# Editing a nanobody against a bacterial HicB family protein

The target, a bacterial HicB family protein: MAKRAKKYTATVERDEAGWWVATVHGIVGVHTQGRTLEQVRERVREALAAARPGAILGEVVIKPQDLGALLRKVQAARQRAKKQDAEAQKLLRLAARELKAKGVGRRDAGELLGVSFQRVQQLVDE

The starting nanobody, numbered sequentially along its chain: QVKLEESGGGLVQAGGSLRLSCAASERTVSRRVMAWFRQAPGAEREFVAVILWHRGRTYYADSVKGRFTISRDNAKVTVYLQMNNLKREDTAVYFCAVLKYAGAVFAEEFYAYWGQGTQVTVSS

Co-folded model of the target and the binder:
Amino acid sequence: MAKRAKKYTATVERDEAGWWVATVHGIVGVHTQGRTLEQVRERVREALAAARPGAILGEVVIKPQDLGALLRKVQAARQRAKKQDAEAQKLLRLAARELKAKGVGRRDAGELLGVSFQRVQQLVDE
Amino acid sequence: QVKLEESGGGLVQAGGSLRLSCAASERTVSRRVMAWFRQAPGAEREFVAVILWHRGRTYYADSVKGRFTISRDNAKVTVYLQMNNLKREDTAVYFCAVLKYAGAVFAEEFYAYWGQGTQVTVSS
């Protein structure tokens, strides 16, 4: 009975010259560098497979050092926006159902809600 | 084309020291991983030491740990191998090499450019 293939985590950092450099946690001597994250991700996968046949690349942790605080602010703002959008969709669904219950046609409900009549139907059917 | 030129080899008594140098012809390798390998008569070429540009990390073969030190001059595209407490078993041709953009640093097949080598001979 075969065991699951071992997964290795890689950490990617920028060096002083702006290259992305990857290392593999738990393996000495697997080195990768590249000009883009895409290059580094592909190259580290290849280097890992050569150094440990059968090993697979798992999580890739990117450490953007000088931009970490700003990137965290961006992610927080995007999460807040996602929550606000989800609330807006909940309210649209409730409003579309209320308008239908009051006998408002789909085209008129769409005009009131600022969406297509097709979207009104979708909101009622969800 | 990248050319690598090794120097500093020679004859030395056991217990002695030598410093090898490897100069690269192109600054395009200034940010690449550079390593030393060696080949004794009748043997396969083996890994000796490597220095990474990122964070200056180094790795050594077990047979040379504590005796050899790899370093580099960032202003020149030059890597050095300081060899102390030399033993007869260290007798070999020493090669400088530059890694491809990715690979296992201990395995010679991942190296893109090689020097012609410099002879180190350790006498009793």

All structures and changes in binding described here are predictions, not measurements.

## Leu52→Ser + Tyr101→Lys

The binder's Leu52, in CDR2, grazes target His31. Tyr101, in CDR3, lies against target Trp19, Gln33 and Arg43 and shares a backbone hydrogen bond with Gln33. Does Leu52→Ser + Tyr101→Lys strengthen binding?

No, predicted binding weakens, and the starting design remains the parent. No reliable pose emerges, but lysine may be a poor substitute for a flat ring.

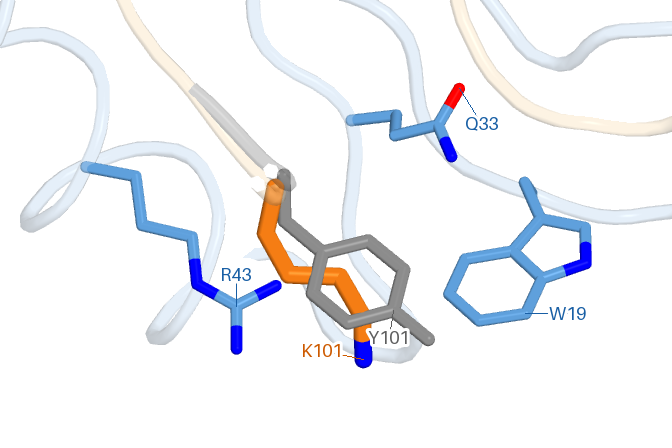
Tyr101→Lys beside target Trp19, Gln33 and Arg43, with the old side chain gray, the new one orange and target residues blue. Throughout, dashed lines are the polar contacts of just the one model drawn; the discussion ignores those that don't recur across predictions.

## Tyr101→Arg + Ala102→Ser + Phe106→Met

Next to Tyr101, Ala102 meets target Thr32 and Arg43, while Phe106 covers target Val28 and Gly29. If all three were edited, would binding suffer?

Yes, it is predicted to suffer, and the pose is uncertain. One possible cause is repulsion between the new arginine and target Arg43.

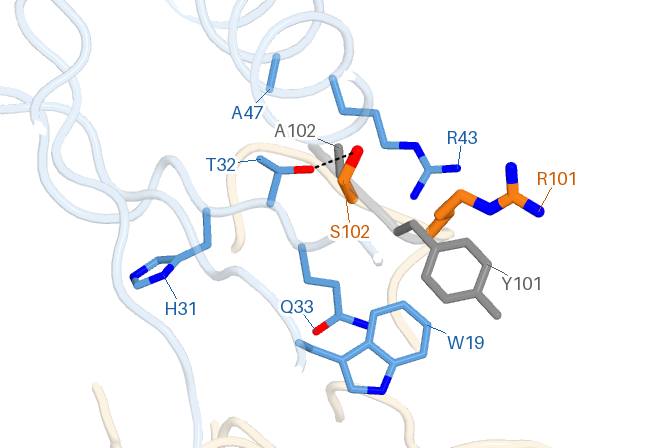
Tyr101→Arg + Ala102→Ser near target Trp19, Thr32, Gln33 and Arg43.

## Arg32→Gln + Tyr101→Ser

Arg32, in CDR1, only brushes target Gln33, a partner of Tyr101. Does replacing both favor or disfavor binding?

It disfavors predicted binding and leaves no dependable pose. Loss of the ring at 101, common to every variant so far, is the likelier cause.

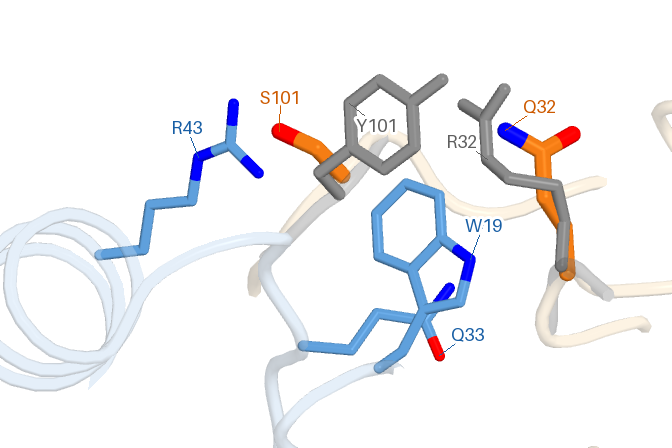
Arg32→Gln + Tyr101→Ser with target Trp19, Gln33 and Arg43.

## Val33→Lys + Ala102→Arg

Val33, in CDR1, rests on target His31, and Ala102 on target Thr32 and Arg43. Do two long, positive side chains bring stronger binding?

No, computed binding weakens sharply. The placement is unresolved, though crowding and repulsion from target Arg43 are both plausible.

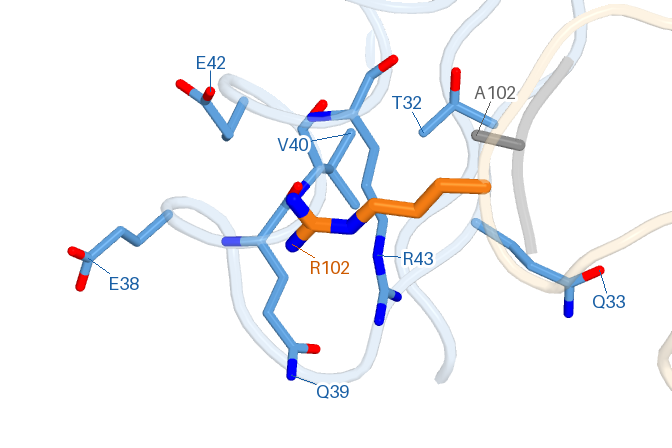
Ala102→Arg, laid onto the parent's pose, near target Thr32, Gln33, Glu42 and Arg43.

## Arg31→Ser + Gly103→Asp + Phe110→Leu

Arg31, in CDR1, touches target Ala17 and makes a backbone hydrogen bond to target Gln33. In CDR3, Gly103 pairs backbones with target His31, and Phe110 leans on target Ala50. Would these edits hurt binding?

Yes, modelled binding declines. With no trustworthy pose, the contacts cannot say which edit is responsible.

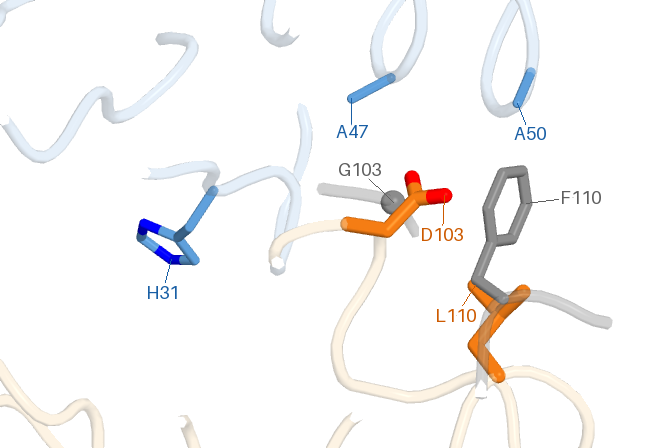
Gly103→Asp + Phe110→Leu beside target His31, Ala47 and Ala50.

## Tyr101→Thr + Gly103→His

Tyr101 and Gly103 hydrogen-bond to the backbone of one target strand, at Gln33 and His31. Do threonine and histidine help or hinder binding?

They are predicted to hinder it, and no clear pose forms. Both could still make backbone bonds, so side-chain fit is probably at fault.

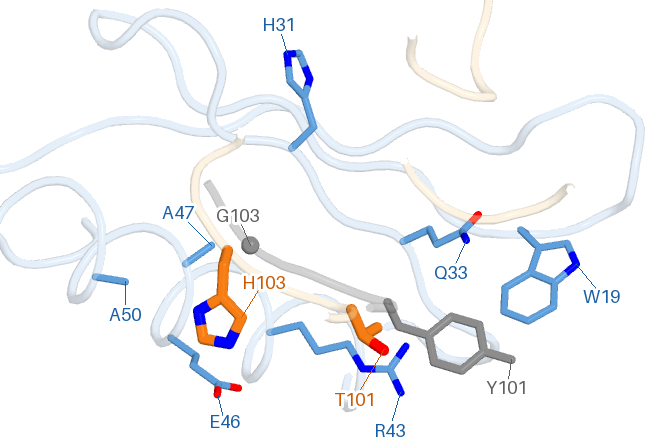
Tyr101→Thr + Gly103→His among target Trp19, His31, Gln33, Arg43 and Ala47.

## His54→Phe + Tyr101→Phe

His54, in CDR2, sits against target Glu13, Asp15 and Val21, and Tyr101 against target Trp19, Gln33 and Arg43. Does phenylalanine at both positions strengthen binding?

Yes, stronger binding is predicted, and this variant becomes the parent. Both rings keep their partners, and binder Arg31 gains contact with target Trp19. Phe54 may suit the nonpolar Val21 better, although neither edit is tested alone.

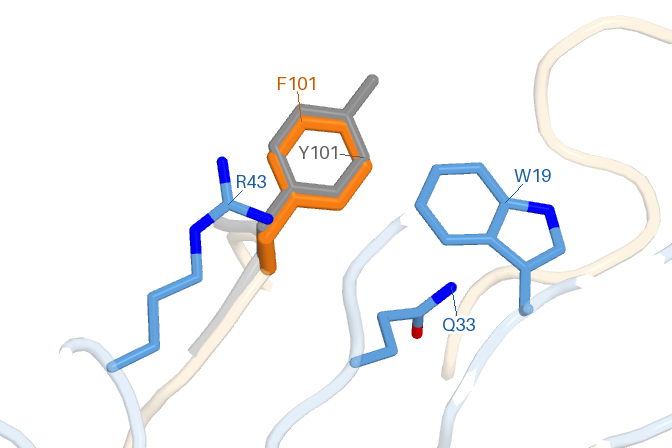
Tyr101→Phe against target Trp19, Gln33 and Arg43.

## Arg31→Leu + Leu99→Pro + Gly103→Tyr

Arg31 now forms a salt bridge with target Glu16 and also reaches Ala17, Trp19 and Gln33. CDR3's Leu99 and Gly103 both meet target His31. Would binding suffer if all three changed?

Yes, predicted binding falls. Tyr103 keeps the backbone bond and touches target His31 and Thr32, but Leu31 and Pro99 disengage. Binder Phe101 loses target Trp19 and its bond to Gln33, suggesting that the strand pairing loosens.

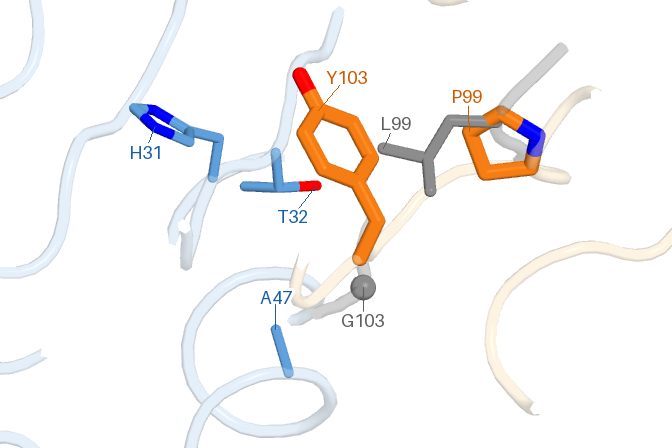
Leu99→Pro + Gly103→Tyr near target His31, Thr32 and Ala47.

## Trp53→Ala + Phe54→His + Phe101→Tyr

Trp53, in CDR2, has no lasting target contact. Phe54, by target Val21, and Phe101, by target Trp19, revert to their starting residues. Does this combination favor or disfavor binding?

It strongly disfavors computed binding. His54 hydrogen-bonds to target Glu13 and Tyr101 keeps the ring's contacts, while binder Arg31 loses its salt bridge. This hardly explains so large a drop; perhaps Trp53 supports the loop's shape.

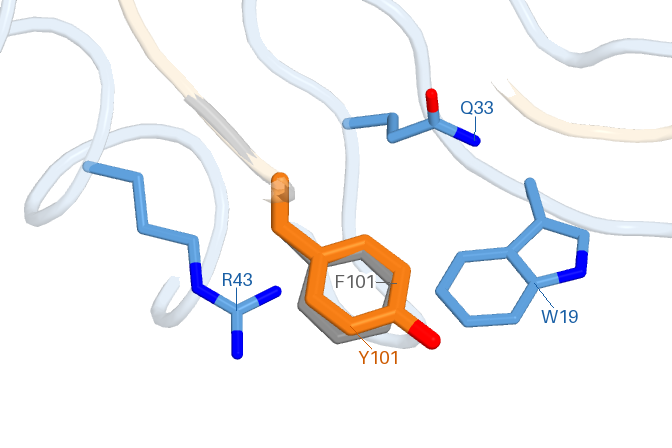
Phe101→Tyr beside target Trp19, Gln33 and Arg43.

## Gly103→Met + Phe106→Trp

Gly103 bonds to target His31, and Phe106 lies over target Val28 and Gly29. Does enlarging both strengthen binding?

No, predicted binding is much weaker, with no settled pose. The added bulk may hold CDR3 away from the target strand.

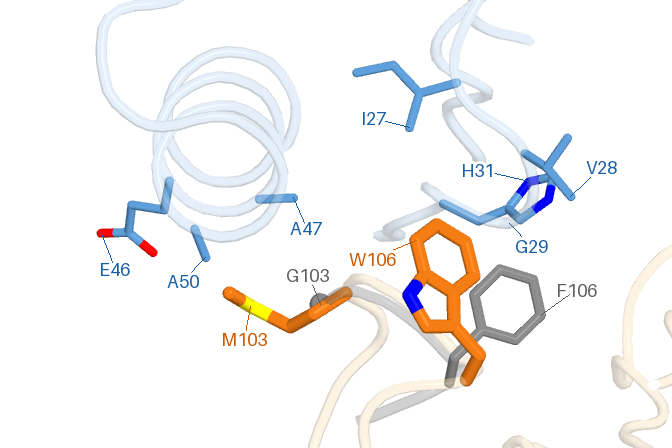
Gly103→Met + Phe106→Trp with target Val28, Gly29, His31, Ala47 and Ala50.

## Leu52→Arg + Gly103→Lys

Leu52 and Gly103 both contact target His31 in the parent. Would positive charges here cost binding?

Yes, a large loss is predicted. The pose is unreliable, but burying two charged groups around that histidine is probably costly.

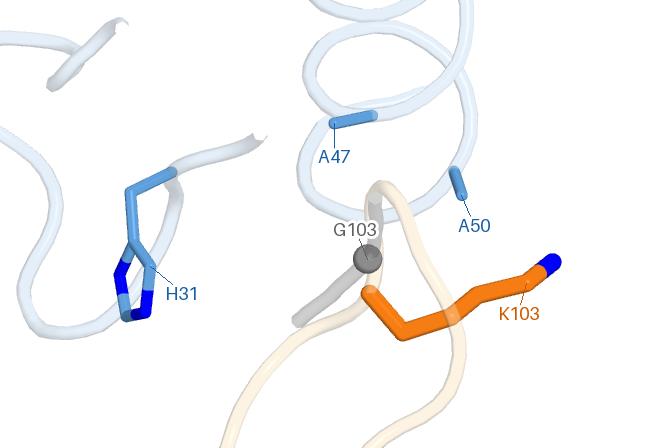
Gly103→Lys near target His31, Ala47 and Ala50.

## Arg32→Phe + Phe106→Leu

Arg32 skims target Gln33, and Phe106 covers target Val28 and Gly29. Do these nonpolar replacements work for or against binding?

They work against predicted binding. Phe32 finds no stable partner, and Leu106 reaches only Val28. Binder Arg31 shifts from target Glu16 to Asp15 and binder Val33 leaves target His31, so the cost may lie partly in a rearranged CDR1.

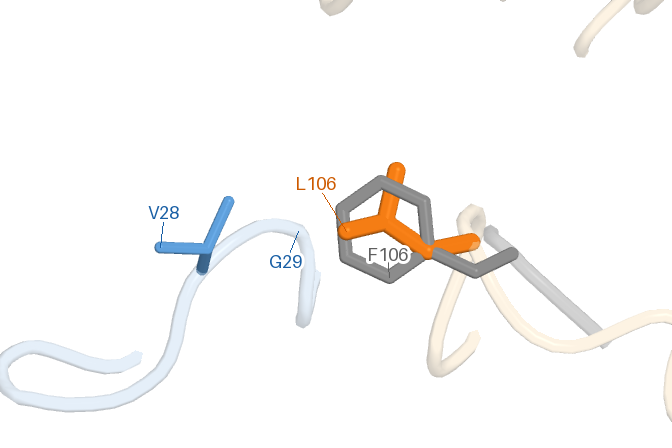
Phe106→Leu beside target Val28 and Gly29.

## Leu99→Asp + Phe110→Tyr

Leu99 rests on target His31, and Phe110 on target Ala50. Does making both more polar improve binding?

No, modelled binding weakens greatly. Tyr110 still meets Ala50, but neither Asp99 nor binder Val33 holds His31. Replacing part of that histidine's nonpolar cover with a charge is a likely cause.

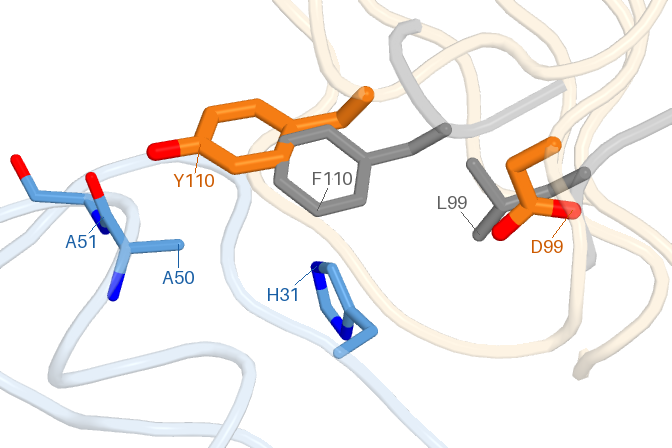
Leu99→Asp + Phe110→Tyr with target His31, Ala50 and Ala51.

## Val33→Tyr + Phe110→Met

Val33 touches target His31, while Phe110 meets the target helix at Ala50. Would binding suffer with tyrosine and methionine?

Yes, it is expected to suffer. Tyr33 lies against target Gln33, where binder Phe101 loses its packing, and Met110 and Leu99 lose touch with the target. The larger ring may be displacing its neighbors.

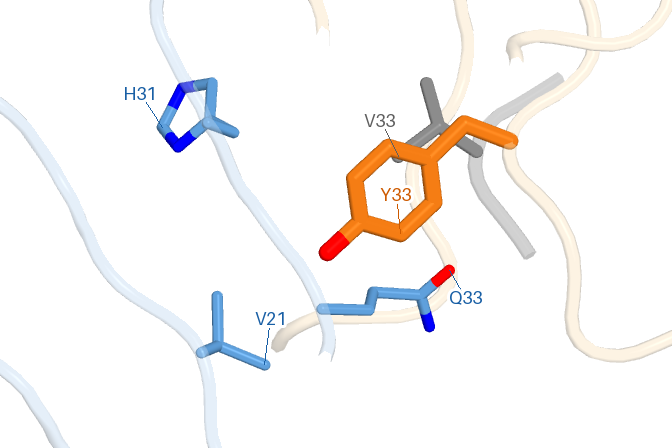
Val33→Tyr among target Val21, His31 and Gln33.

## Val33→Leu + Gly103→Leu

Val33 presses on target His31, and Gly103 bonds to its backbone. Does leucine at both positions favor or disfavor binding?

It heavily disfavors predicted binding, and no convincing pose appears. Neither edit adds charge, which points to size or backbone shape.

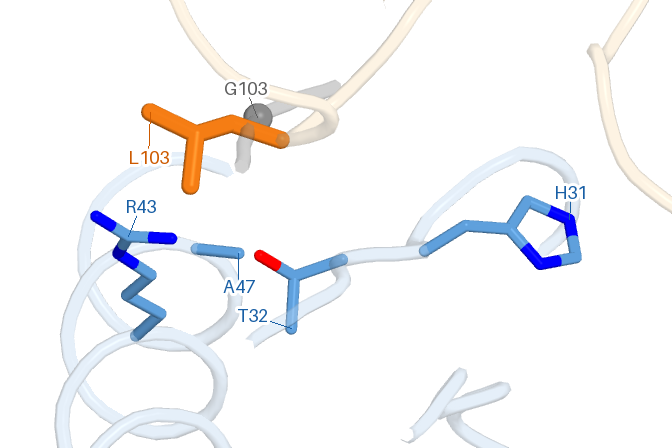
Gly103→Leu near target His31, Thr32, Arg43 and Ala47.

## Arg31→Thr + Phe106→Asn

Arg31 engages target Glu16, Ala17, Trp19 and Gln33, and Phe106 meets target Val28 and Gly29. Do smaller polar residues bind more strongly?

No, computed binding weakens. Neither keeps a steady contact, although binder Arg32 gains a salt bridge with target Asp15. Losing arginine's reach and charge at 31 probably contributes.

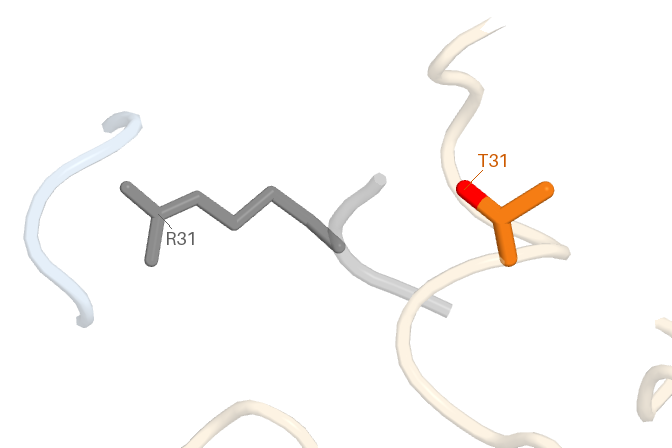
Arg31→Thr, with the parent laid onto the new pose and no target residue close enough to draw.

## Ala104→Val + Phe106→Val

Ala104, in CDR3, only grazes target Gly29 and Ala51, while Phe106 covers target Val28 and Gly29. Would binding suffer if both became valine?

No, predicted binding improves, making this the parent. Val104 nestles against target Ala50 and Ala51, while Val106 loses contact. Binder Trp53 gains target Val21 and His31 as Leu52 leaves the latter, and Arg31 bridges to target Asp15. Better nonpolar packing on the helix may outweigh the losses.

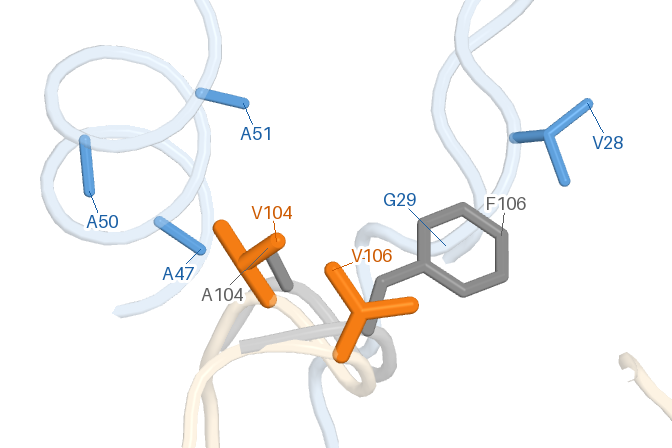
Ala104→Val + Phe106→Val with target Val28, Gly29, Ala47, Ala50 and Ala51.

## Phe101→Tyr + Val106→Phe + Ala107→Lys

Phe101 lies against target Trp19, Gln33 and Arg43, whereas Val106 and Ala107, also in CDR3, have no regular partners. Do these edits help or hinder binding?

They help predicted binding, and all three are kept. Tyr101 holds the same contacts, Phe106 just brushes target Val28 and Gly29, and Lys107 makes no lasting contact. The contacts do not explain the gain.

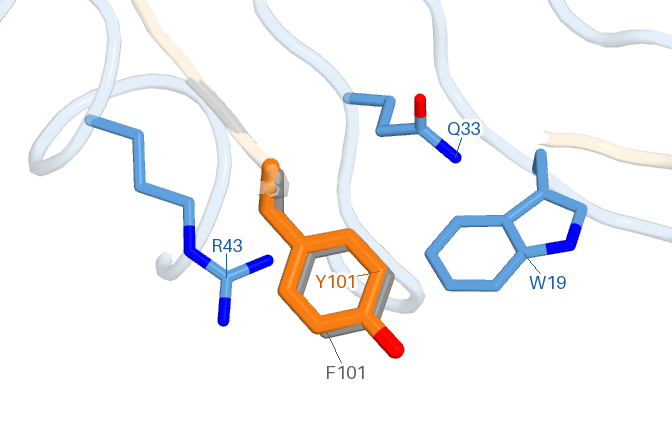
Phe101→Tyr with target Trp19, Gln33 and Arg43.

## What does this target want from a binder?

This last variant is the best overall, predicted to bind far better than the start, with a confidently modelled interface. Its net edits are His54→Phe + Ala104→Val + Ala107→Lys.

Its sequence: QVKLEESGGGLVQAGGSLRLSCAASERTVSRRVMAWFRQAPGAEREFVAVILWFRGRTYYADSVKGRFTISRDNAKVTVYLQMNNLKREDTAVYFCAVLKYAGVVFKEEFYAYWGQGTQVTVSS

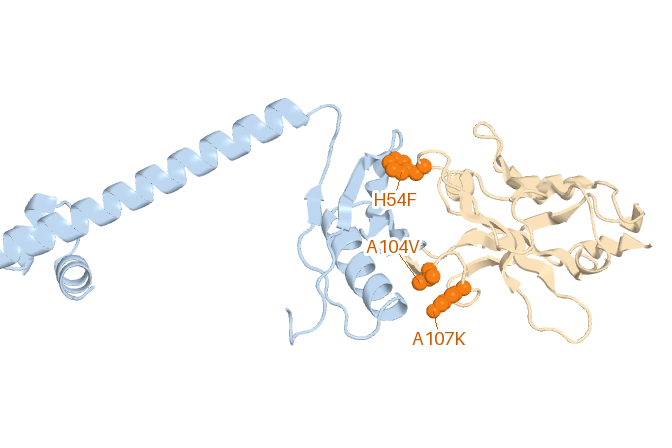
The whole final complex, with the target pale blue, the binder pale orange and side chains that differ from the start as orange spheres.

The predictions favor a CDR3 whose backbone at 101, 103 and 105 pairs with target Gln33, His31 and Gly29. That segment does best with tyrosine or phenylalanine at 101, alanine at 102 and glycine at 103. Nonpolar side chains surround it: Val33 and Leu99 on target His31, and Val104 and Phe110 on the alanines of the target helix.

Elsewhere, they favor aromatic Trp53 and Phe54 over target Val21, with Arg31 and Arg55 forming salt bridges to target Asp15 and Glu13. Position 106 seems less demanding, since improved designs carry either valine or phenylalanine.

The predictions argue against losing the ring at 101, adding a side chain at 103, placing charge or extra bulk around target His31, and replacing Arg31 or Trp53. Because every variant combines edits, each of these preferences is an inference.